The target was a bacterial ATP synthase F1 complex delta/epsilon subunit N-terminal domain-containing protein.

Target sequence: MKLSIIDTEKTTTHTVNWVELNTPVGNMVIQEKHAPIVVELAPQQELLFELKNGEKQSITIVQGVAHVTREEVKILLPLAL

Starting antibody Fv, numbered sequentially along each chain: VH: QVQLKQSDAELVKPGASVKISCKASGYTLIFNESHWVKQKPEQGLDWIGYIHLYTGDVKYNEKFKDKVTLTADKSSSTASMHLNSLTSEDSAVYFCKRYHDDETYWGQGTTLTVSS VL: DILMTQSHKFMSTSVGDRVSITCKASQDIRHYLAWYQQKPGRSPKVLIYSATERNTGVPDRFTGSGSGTDFTLTISNVQSEDLTDYFCQQGGDQKYTFGVGTKLELK

Predicted starting complex, target first:
Amino acid sequence: MKLSIIDTEKTTTHTVNWVELNTPVGNMVIQEKHAPIVVELAPQQELLFELKNGEKQSITIVQGVAHVTREEVKILLPLAL
Amino acid sequence: QVQLKQSDAELVKPGASVKISCKASGYTLIFNESHWVKQKPEQGLDWIGYIHLYTGDVKYNEKFKDKVTLTADKSSSTASMHLNSLTSEDSAVYFCKRYHDDETYWGQGTTLTVSS
Amino acid sequence: DILMTQSHKFMSTSVGDRVSITCKASQDIRHYLAWYQQKPGRSPKVLIYSATERNTGVPDRFTGSGSGTDFTLTISNVQSEDLTDYFCQQGGDQKYTFGVGTKLELK
């Protein structure tokens, strides 16, 4: 599954096994072929994901939106990280 | 191809500070974590912590949080580790490691010798 | 913190043999374990990730097994270049705790 992190300066892409989103209504895990959804991310919470090699990484998100399709997750950030 | 180049070996006195650097050849290695690992002779590998080059986010192993400060310069794709108040226990080989495009890259290692 | 135990610092073997190196975690780390090989004066090299997945270019004679707390690296048909150091490493908590290593020596 493709994870793209898009800010005002740069698009960064990872190959991931899953993405964990923190939203105002709860935590959710996105895997390949998840039903399409657009969600606002909870502010000042981490975005957690597992890389293809099984390593977990996280990035603190000040604010942003997740755009989920069946093939990829796009994280849209209004400011550069 | 990506290579991680670490700074040269250091010989320092107890009580001094040192900065060990790790530079990537290529601009594609700024949106990743630079991990740092310590290896003493005849001992295993000790994970020190990481810094994310793009965001500046850090995480430390509690064992090292008062010894080590991690910094990054994303314009040069360089991560740096500062060790303070050096003692003979800090004498080791230090490695940096990054993951990019489904591959793991290691620096060549930097030998630190703390001797009176 | 999660402790990683390799019960044997040294193991003796012969070329052509089968050897198993063990690693135990102090708590359940599911599949978040890697095996590393390190030759003298060299950087570590990842052999196995996610407990069982062979890294690209790693020979078939290297096999990882186990989950939870008990993990094994098996080397079948040992070659002379395999007589070096092996480390396990966990990543279940976003920290990279290593075992102390096992040196594989010629009998």

Every structure and binding effect described here was predicted by computation, not measured.

## Variant 1: VL S50A

VL Ser50, in CDR-L2, only grazed target Asn53 and Gly54. Introducing S50A sharply lowered the predicted affinity, and the starting design remained the parent. The variant could not be placed on the target with confidence. Such faint contacts did not explain so large a loss.

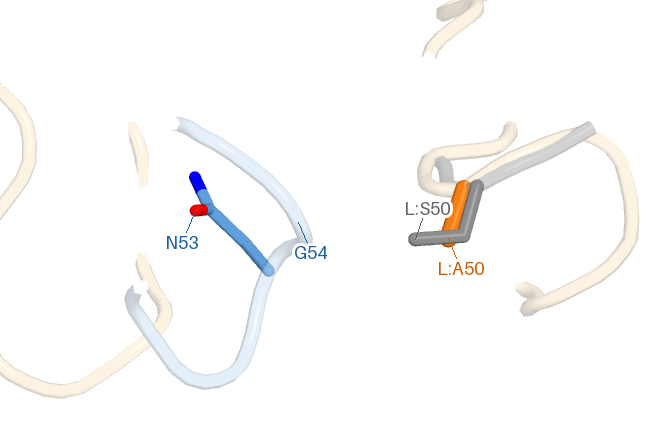
VL S50A laid onto the parent's pose near target Asn53 and Gly54, with the old side chain gray, the new one orange and target residues blue. Here and below, any dashes link polar atoms that lie close in one sampled model; the description keeps to bonds found in a majority of the models.

## Variant 2: VH F31I

VH Phe31, in CDR-H1, rested against target Ile5, Thr12, His14, Ile59 and Leu81. With F31I, binding was predicted to be far poorer, and the mutation was dropped. No reliable pose emerged. In this parent, a smaller, branched side chain may have failed to span the largely nonpolar patch under the ring.

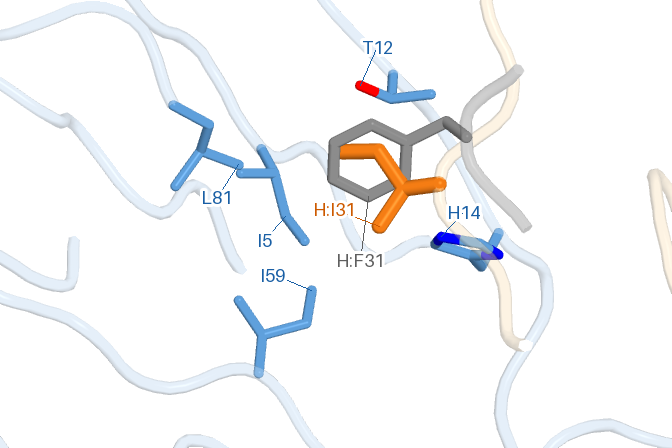
VH F31I with target Ile5, Thr12, His14, Ile59 and Leu81.

## Variant 3: VH E33N

VH Glu33, also in CDR-H1, lay against target Gln57. The binder bearing E33N outperformed the parent in predicted binding and replaced it.

Asn33 hydrogen-bonded to the backbone of target Lys56, and VH His35 gained a hydrogen bond to target Glu55. VH Phe31 left target Ile5, Ile59 and Leu81, met Lys10, and made a backbone hydrogen bond to Gln57. A short, neutral amide probably suited the target's strand backbone better than a carboxylate, especially with acidic Glu55 nearby.

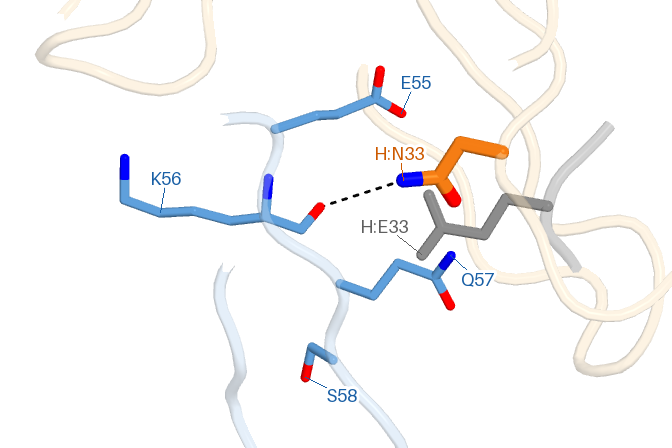
VH E33N with target Glu55, Lys56, Gln57 and Ser58.

## Variant 4: VH F31I/D102N

VH Phe31 now touched target Lys10 and Thr12 and kept its backbone bond to Gln57, while VH Asp102, in CDR-H3, brushed target Thr15 and Lys52. F31I/D102N made the binder bind far worse in the prediction, so the parent stayed. No dependable pose was found. F31I had been costly alone in the starting design, so the effect of removing the charge at VH 102 remained unknown.

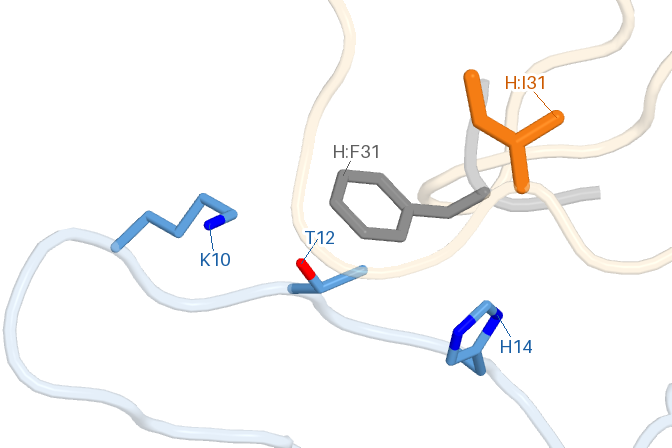
VH F31I, from the double mutant, with target Lys10, Thr12 and His14.

## Variant 5: VH Y99T

VH Tyr99, in CDR-H3, leaned on target Leu51 and Asn53. Introducing Y99T greatly reduced the computed affinity, and tyrosine was retained. The model gave no trustworthy complex. Threonine kept a hydroxyl but was probably too short to supply the broad surface that the ring had offered these residues.

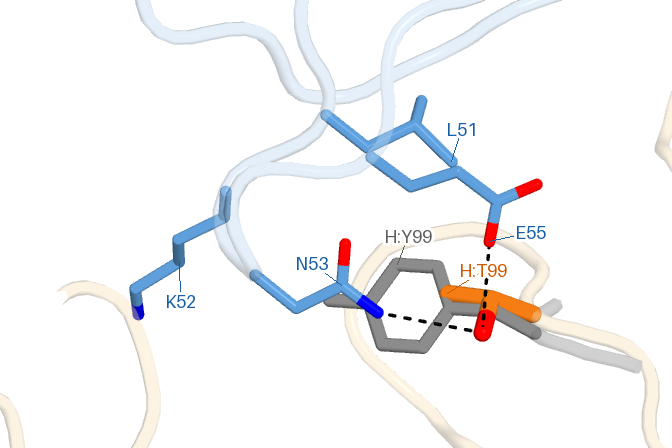
VH Y99T with target Leu51, Lys52, Asn53 and Glu55.

## Variant 6: VH I30D/VL Y96W

VH Ile30, in CDR-H1, had no consistent target contact, and VL Tyr96, in CDR-L3, skimmed target Glu55 and Lys56. With I30D/Y96W, binding was expected to be better, and both mutations entered the parent.

Asp30 formed a salt bridge with target Lys10, and Trp96 packed against target Glu55. VH Tyr54 switched its hydrogen bond from target Lys10 to Asp7, and VH Lys97 gained a salt bridge with Glu55. VH Phe31 lost its backbone bond, and VH His35 stopped packing against Glu55. Both the complementary charge and the larger ring plausibly helped, but neither was tested alone.

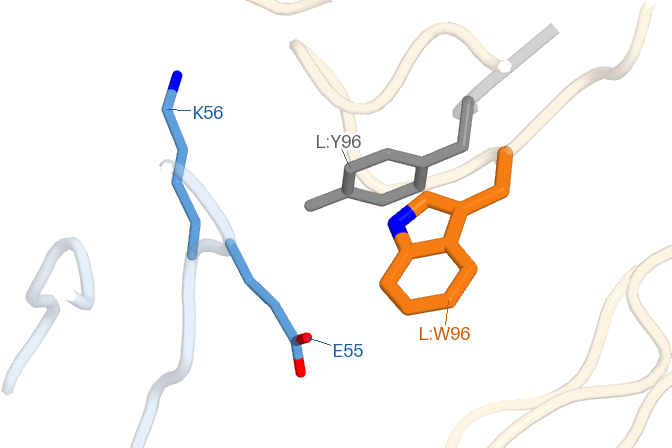
VL Y96W, from the double mutant, with target Glu55 and Lys56.

## Variant 7: VH F31I

In this parent, VH Phe31 had no stable contact with the target. The binder bearing F31I was predicted to perform like the parent and was not adopted.

Ile31 touched target Thr12 and His14 and bonded through its backbone to Gln57, while VL Trp96 lost contact with target Glu55. Set beside variant 2, this suggested that the cost of a mutation depended on its background: here, the ring had little packing to lose.

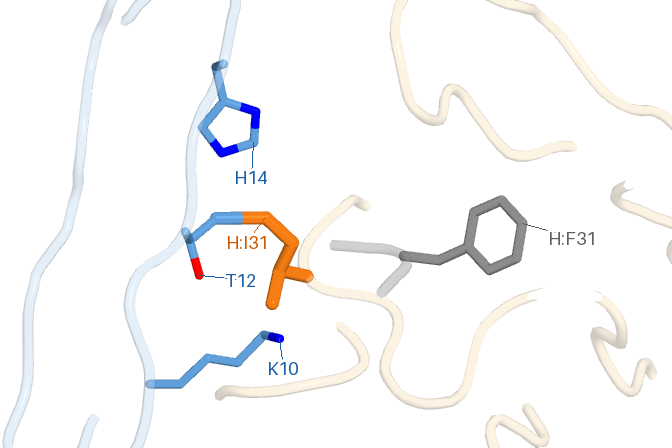
VH F31I near target Lys10, Thr12 and His14, with the parent laid onto the variant's pose.

## Variant 8: VL Y49V/G92P

VL Tyr49, a framework residue, lay against target Asn53, and the backbone of VL Gly92, in CDR-L3, hydrogen-bonded to target Lys56. Y49V/G92P made the modelled binding much worse, and both mutations were discarded.

The pose became uncertain. Valine had less reach than tyrosine, while proline restricts backbone shape and lacks an amide hydrogen. Either mutation, or both, could have been responsible.

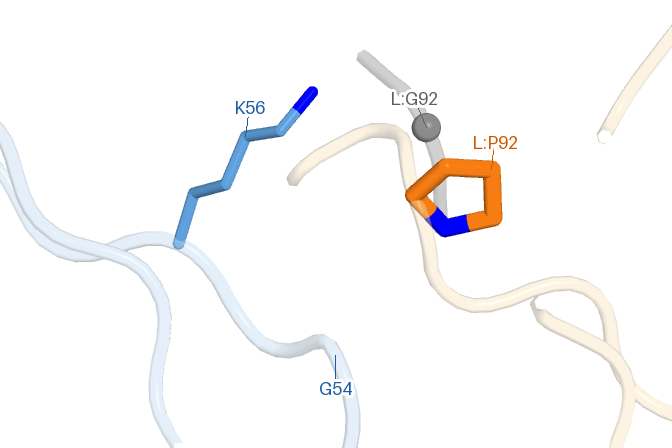
VL G92P, from the double mutant, with target Gly54 and Lys56.

## Variant 9: VH T55D

VH Thr55, in CDR-H2, sat against target Leu81. Introducing T55D lowered the predicted affinity by a large margin, leaving the parent unchanged.

Asp55 made no lasting target contact. VL Trp96 also left target Glu55, although VL Tyr49 picked up target Lys52. A carboxylate, which prefers water or a positive partner, was probably a poor neighbor for the nonpolar leucine.

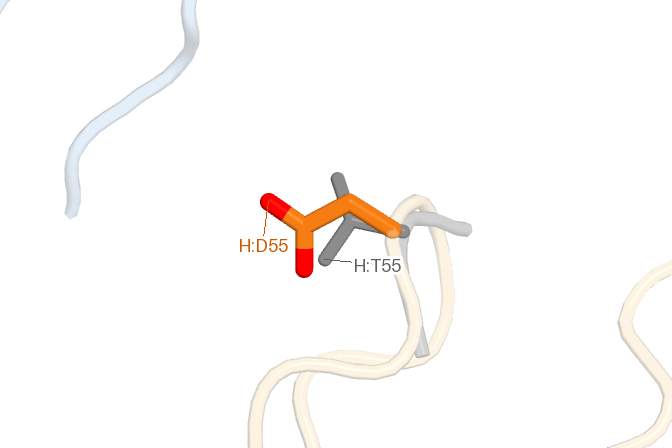
VH T55D, with the parent laid onto the variant's pose and no target residue close enough to draw.

## Variant 10: VL G91L

VL Gly91, in CDR-L3, made no steady contact with the target. With G91L, binding was predicted to improve, and this variant became the parent.

Leu91 packed against target Glu55. VH Phe31 regained its backbone bond to target Gln57, and VH His52 met target Ile59. Leucine likely filled space that glycine had left empty; even a charged residue such as glutamate has methylene groups to pack against.

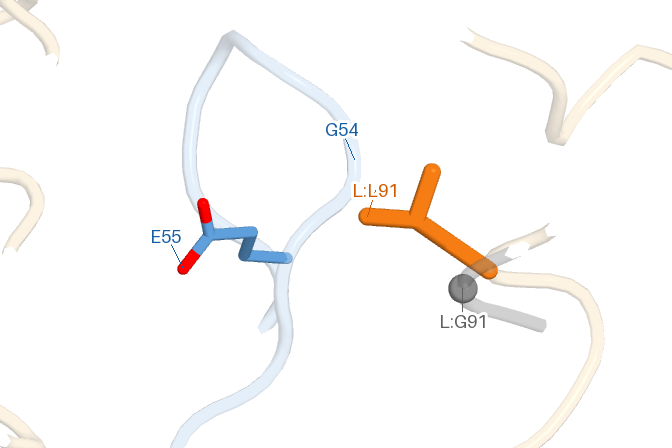
VL G91L with target Gly54 and Glu55.

## Variant 11: VL L91D

L91D replaced the VL leucine that had just settled against target Glu55. The binder bearing it underperformed the parent in computed binding, so leucine stayed.

Asp91 only grazed target Gly54, Glu55 and Lys56. VL Gln94 gained contact with Lys56, but VH His52 lost target Ile59. Aspartate probably both gave up nonpolar packing and brought an unfavorable negative charge toward Glu55.

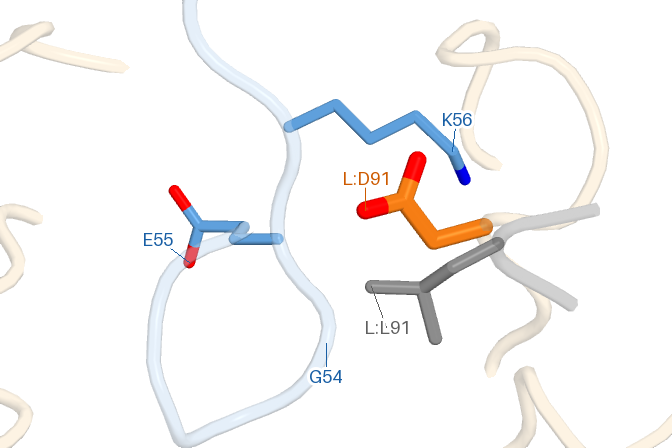
VL L91D with target Gly54, Glu55 and Lys56.

## Variant 12: VH D57F

VH Asp57, in CDR-H2, lightly touched target Ser58, Ile59 and Thr60. D57F made no clear difference to predicted binding and was not kept.

Phe57 found no steady partner, while VH Tyr54 stopped packing against target Asp7 and VH Thr55 left target Leu81. The position seemed peripheral. Losing the Leu81 contact at no evident cost also suggested that the added charge had mattered in variant 9.

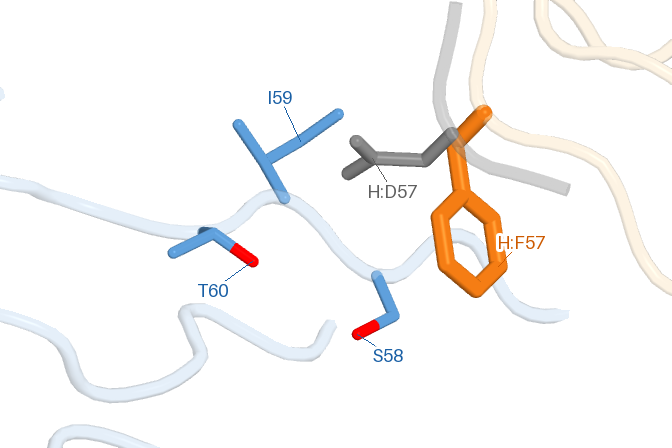
VH D57F with target Ser58, Ile59 and Thr60.

## Variant 13: VL S50Y

VL Ser50 now brushed target Lys52 and Asn53. Introducing S50Y left the predicted affinity about the same, and the parent was retained.

Tyr50 hydrogen-bonded to target Glu50 and lay against Gly54, so extra contacts did not guarantee a gain. Serine and tyrosine both carry a hydroxyl that alanine lacks, but alanine was tried in a different parent, leaving that explanation tentative.

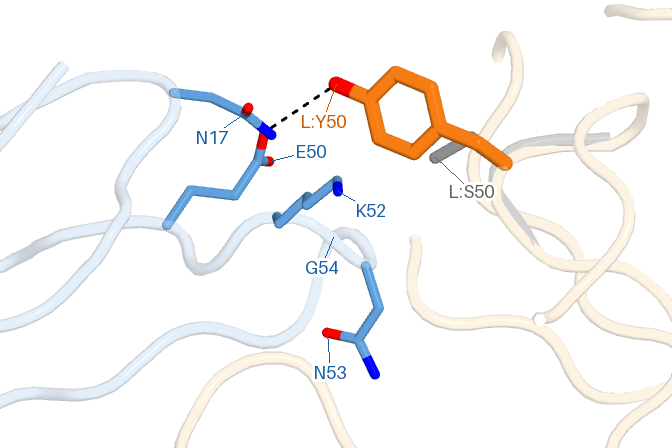
VL S50Y with target Asn17, Glu50, Lys52, Asn53 and Gly54.

## Variant 14: VL Y32D

VL Tyr32, in CDR-L1, hydrogen-bonded to target Glu50 and packed against both it and Gly54. With Y32D, binding was expected to be comparable, and the parent stood.

Asp32 formed a salt bridge with target Lys56 but sat near the like charge of Glu50, so attraction and repulsion may have offset each other. VL Leu91 gained contact with target Gly54, while VH Phe31 lost its backbone bond and VH His52 left target Ile59.

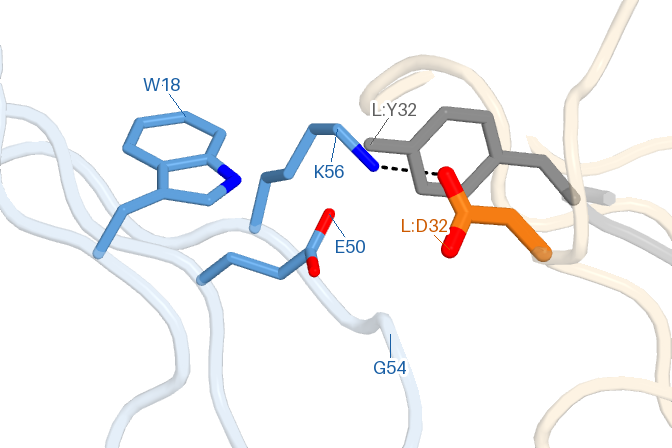
VL Y32D with target Trp18, Glu50, Gly54 and Lys56.

## Variant 15: VL Y32N

Y32N put a neutral amide in place of the same VL ring beside target Glu50 and Gly54. The binder bearing it matched the parent in predicted binding and was not carried forward.

Asn32 made only glancing contact with target Glu50 and Lys56. VH His52 packed against target Gln57, and VH Phe31 again lost its backbone bond. With either replacement, VL Leu91 reached target Gly54, perhaps compensating for the missing ring.

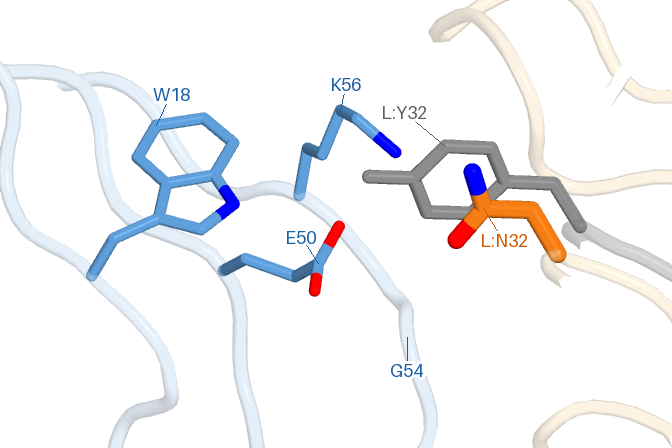
VL Y32N with target Trp18, Glu50, Gly54 and Lys56.

## What the predictions favored

The best design was variant 10, carrying VH I30D/E33N and VL G91L/Y96W. It was predicted to bind far better than the starting design, with moderate confidence in its interface.

Final sequence: VH: QVQLKQSDAELVKPGASVKISCKASGYTLDFNNSHWVKQKPEQGLDWIGYIHLYTGDVKYNEKFKDKVTLTADKSSSTASMHLNSLTSEDSAVYFCKRYHDDETYWGQGTTLTVSS VL: DILMTQSHKFMSTSVGDRVSITCKASQDIRHYLAWYQQKPGRSPKVLIYSATERNTGVPDRFTGSGSGTDFTLTISNVQSEDLTDYFCQQLGDQKWTFGVGTKLELK

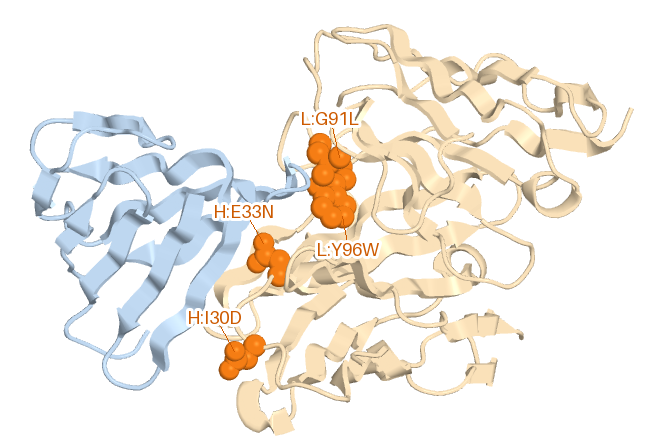
The final complex, with the target pale blue, the binder pale orange and side chains that differ from the start shown as orange spheres.

Along the target's stretch from Leu51 to Gln57, the predictions favored an aromatic ring at VH 99 against Leu51 and Asn53, and a small neutral amide at VH 33 bonding to the Lys56 backbone. Target Glu55 was best served by nonpolar bulk from VL Leu91, alongside VL Trp96 and the positive charge of VH Lys97.

On the neighboring surface, VH Phe31 covered target Ile5, Thr12, Ile59 and Leu81, although isoleucine was tolerated in one background. Uncharged VH Thr55 met Ile59 and Leu81, VH Tyr54 bonded to target Asp7, and acidic VH Asp30 paired with target Lys10. The benefits of VH Asp30 and VL Trp96 were seen only together.

The predictions argued against aspartate at VH 55 or VL 91, threonine at VH 99, alanine at VL 50, and the pairs VH F31I/D102N and VL Y49V/G92P. VL 32 and VH 57 accepted the substitutions tried, but offered no predicted gain.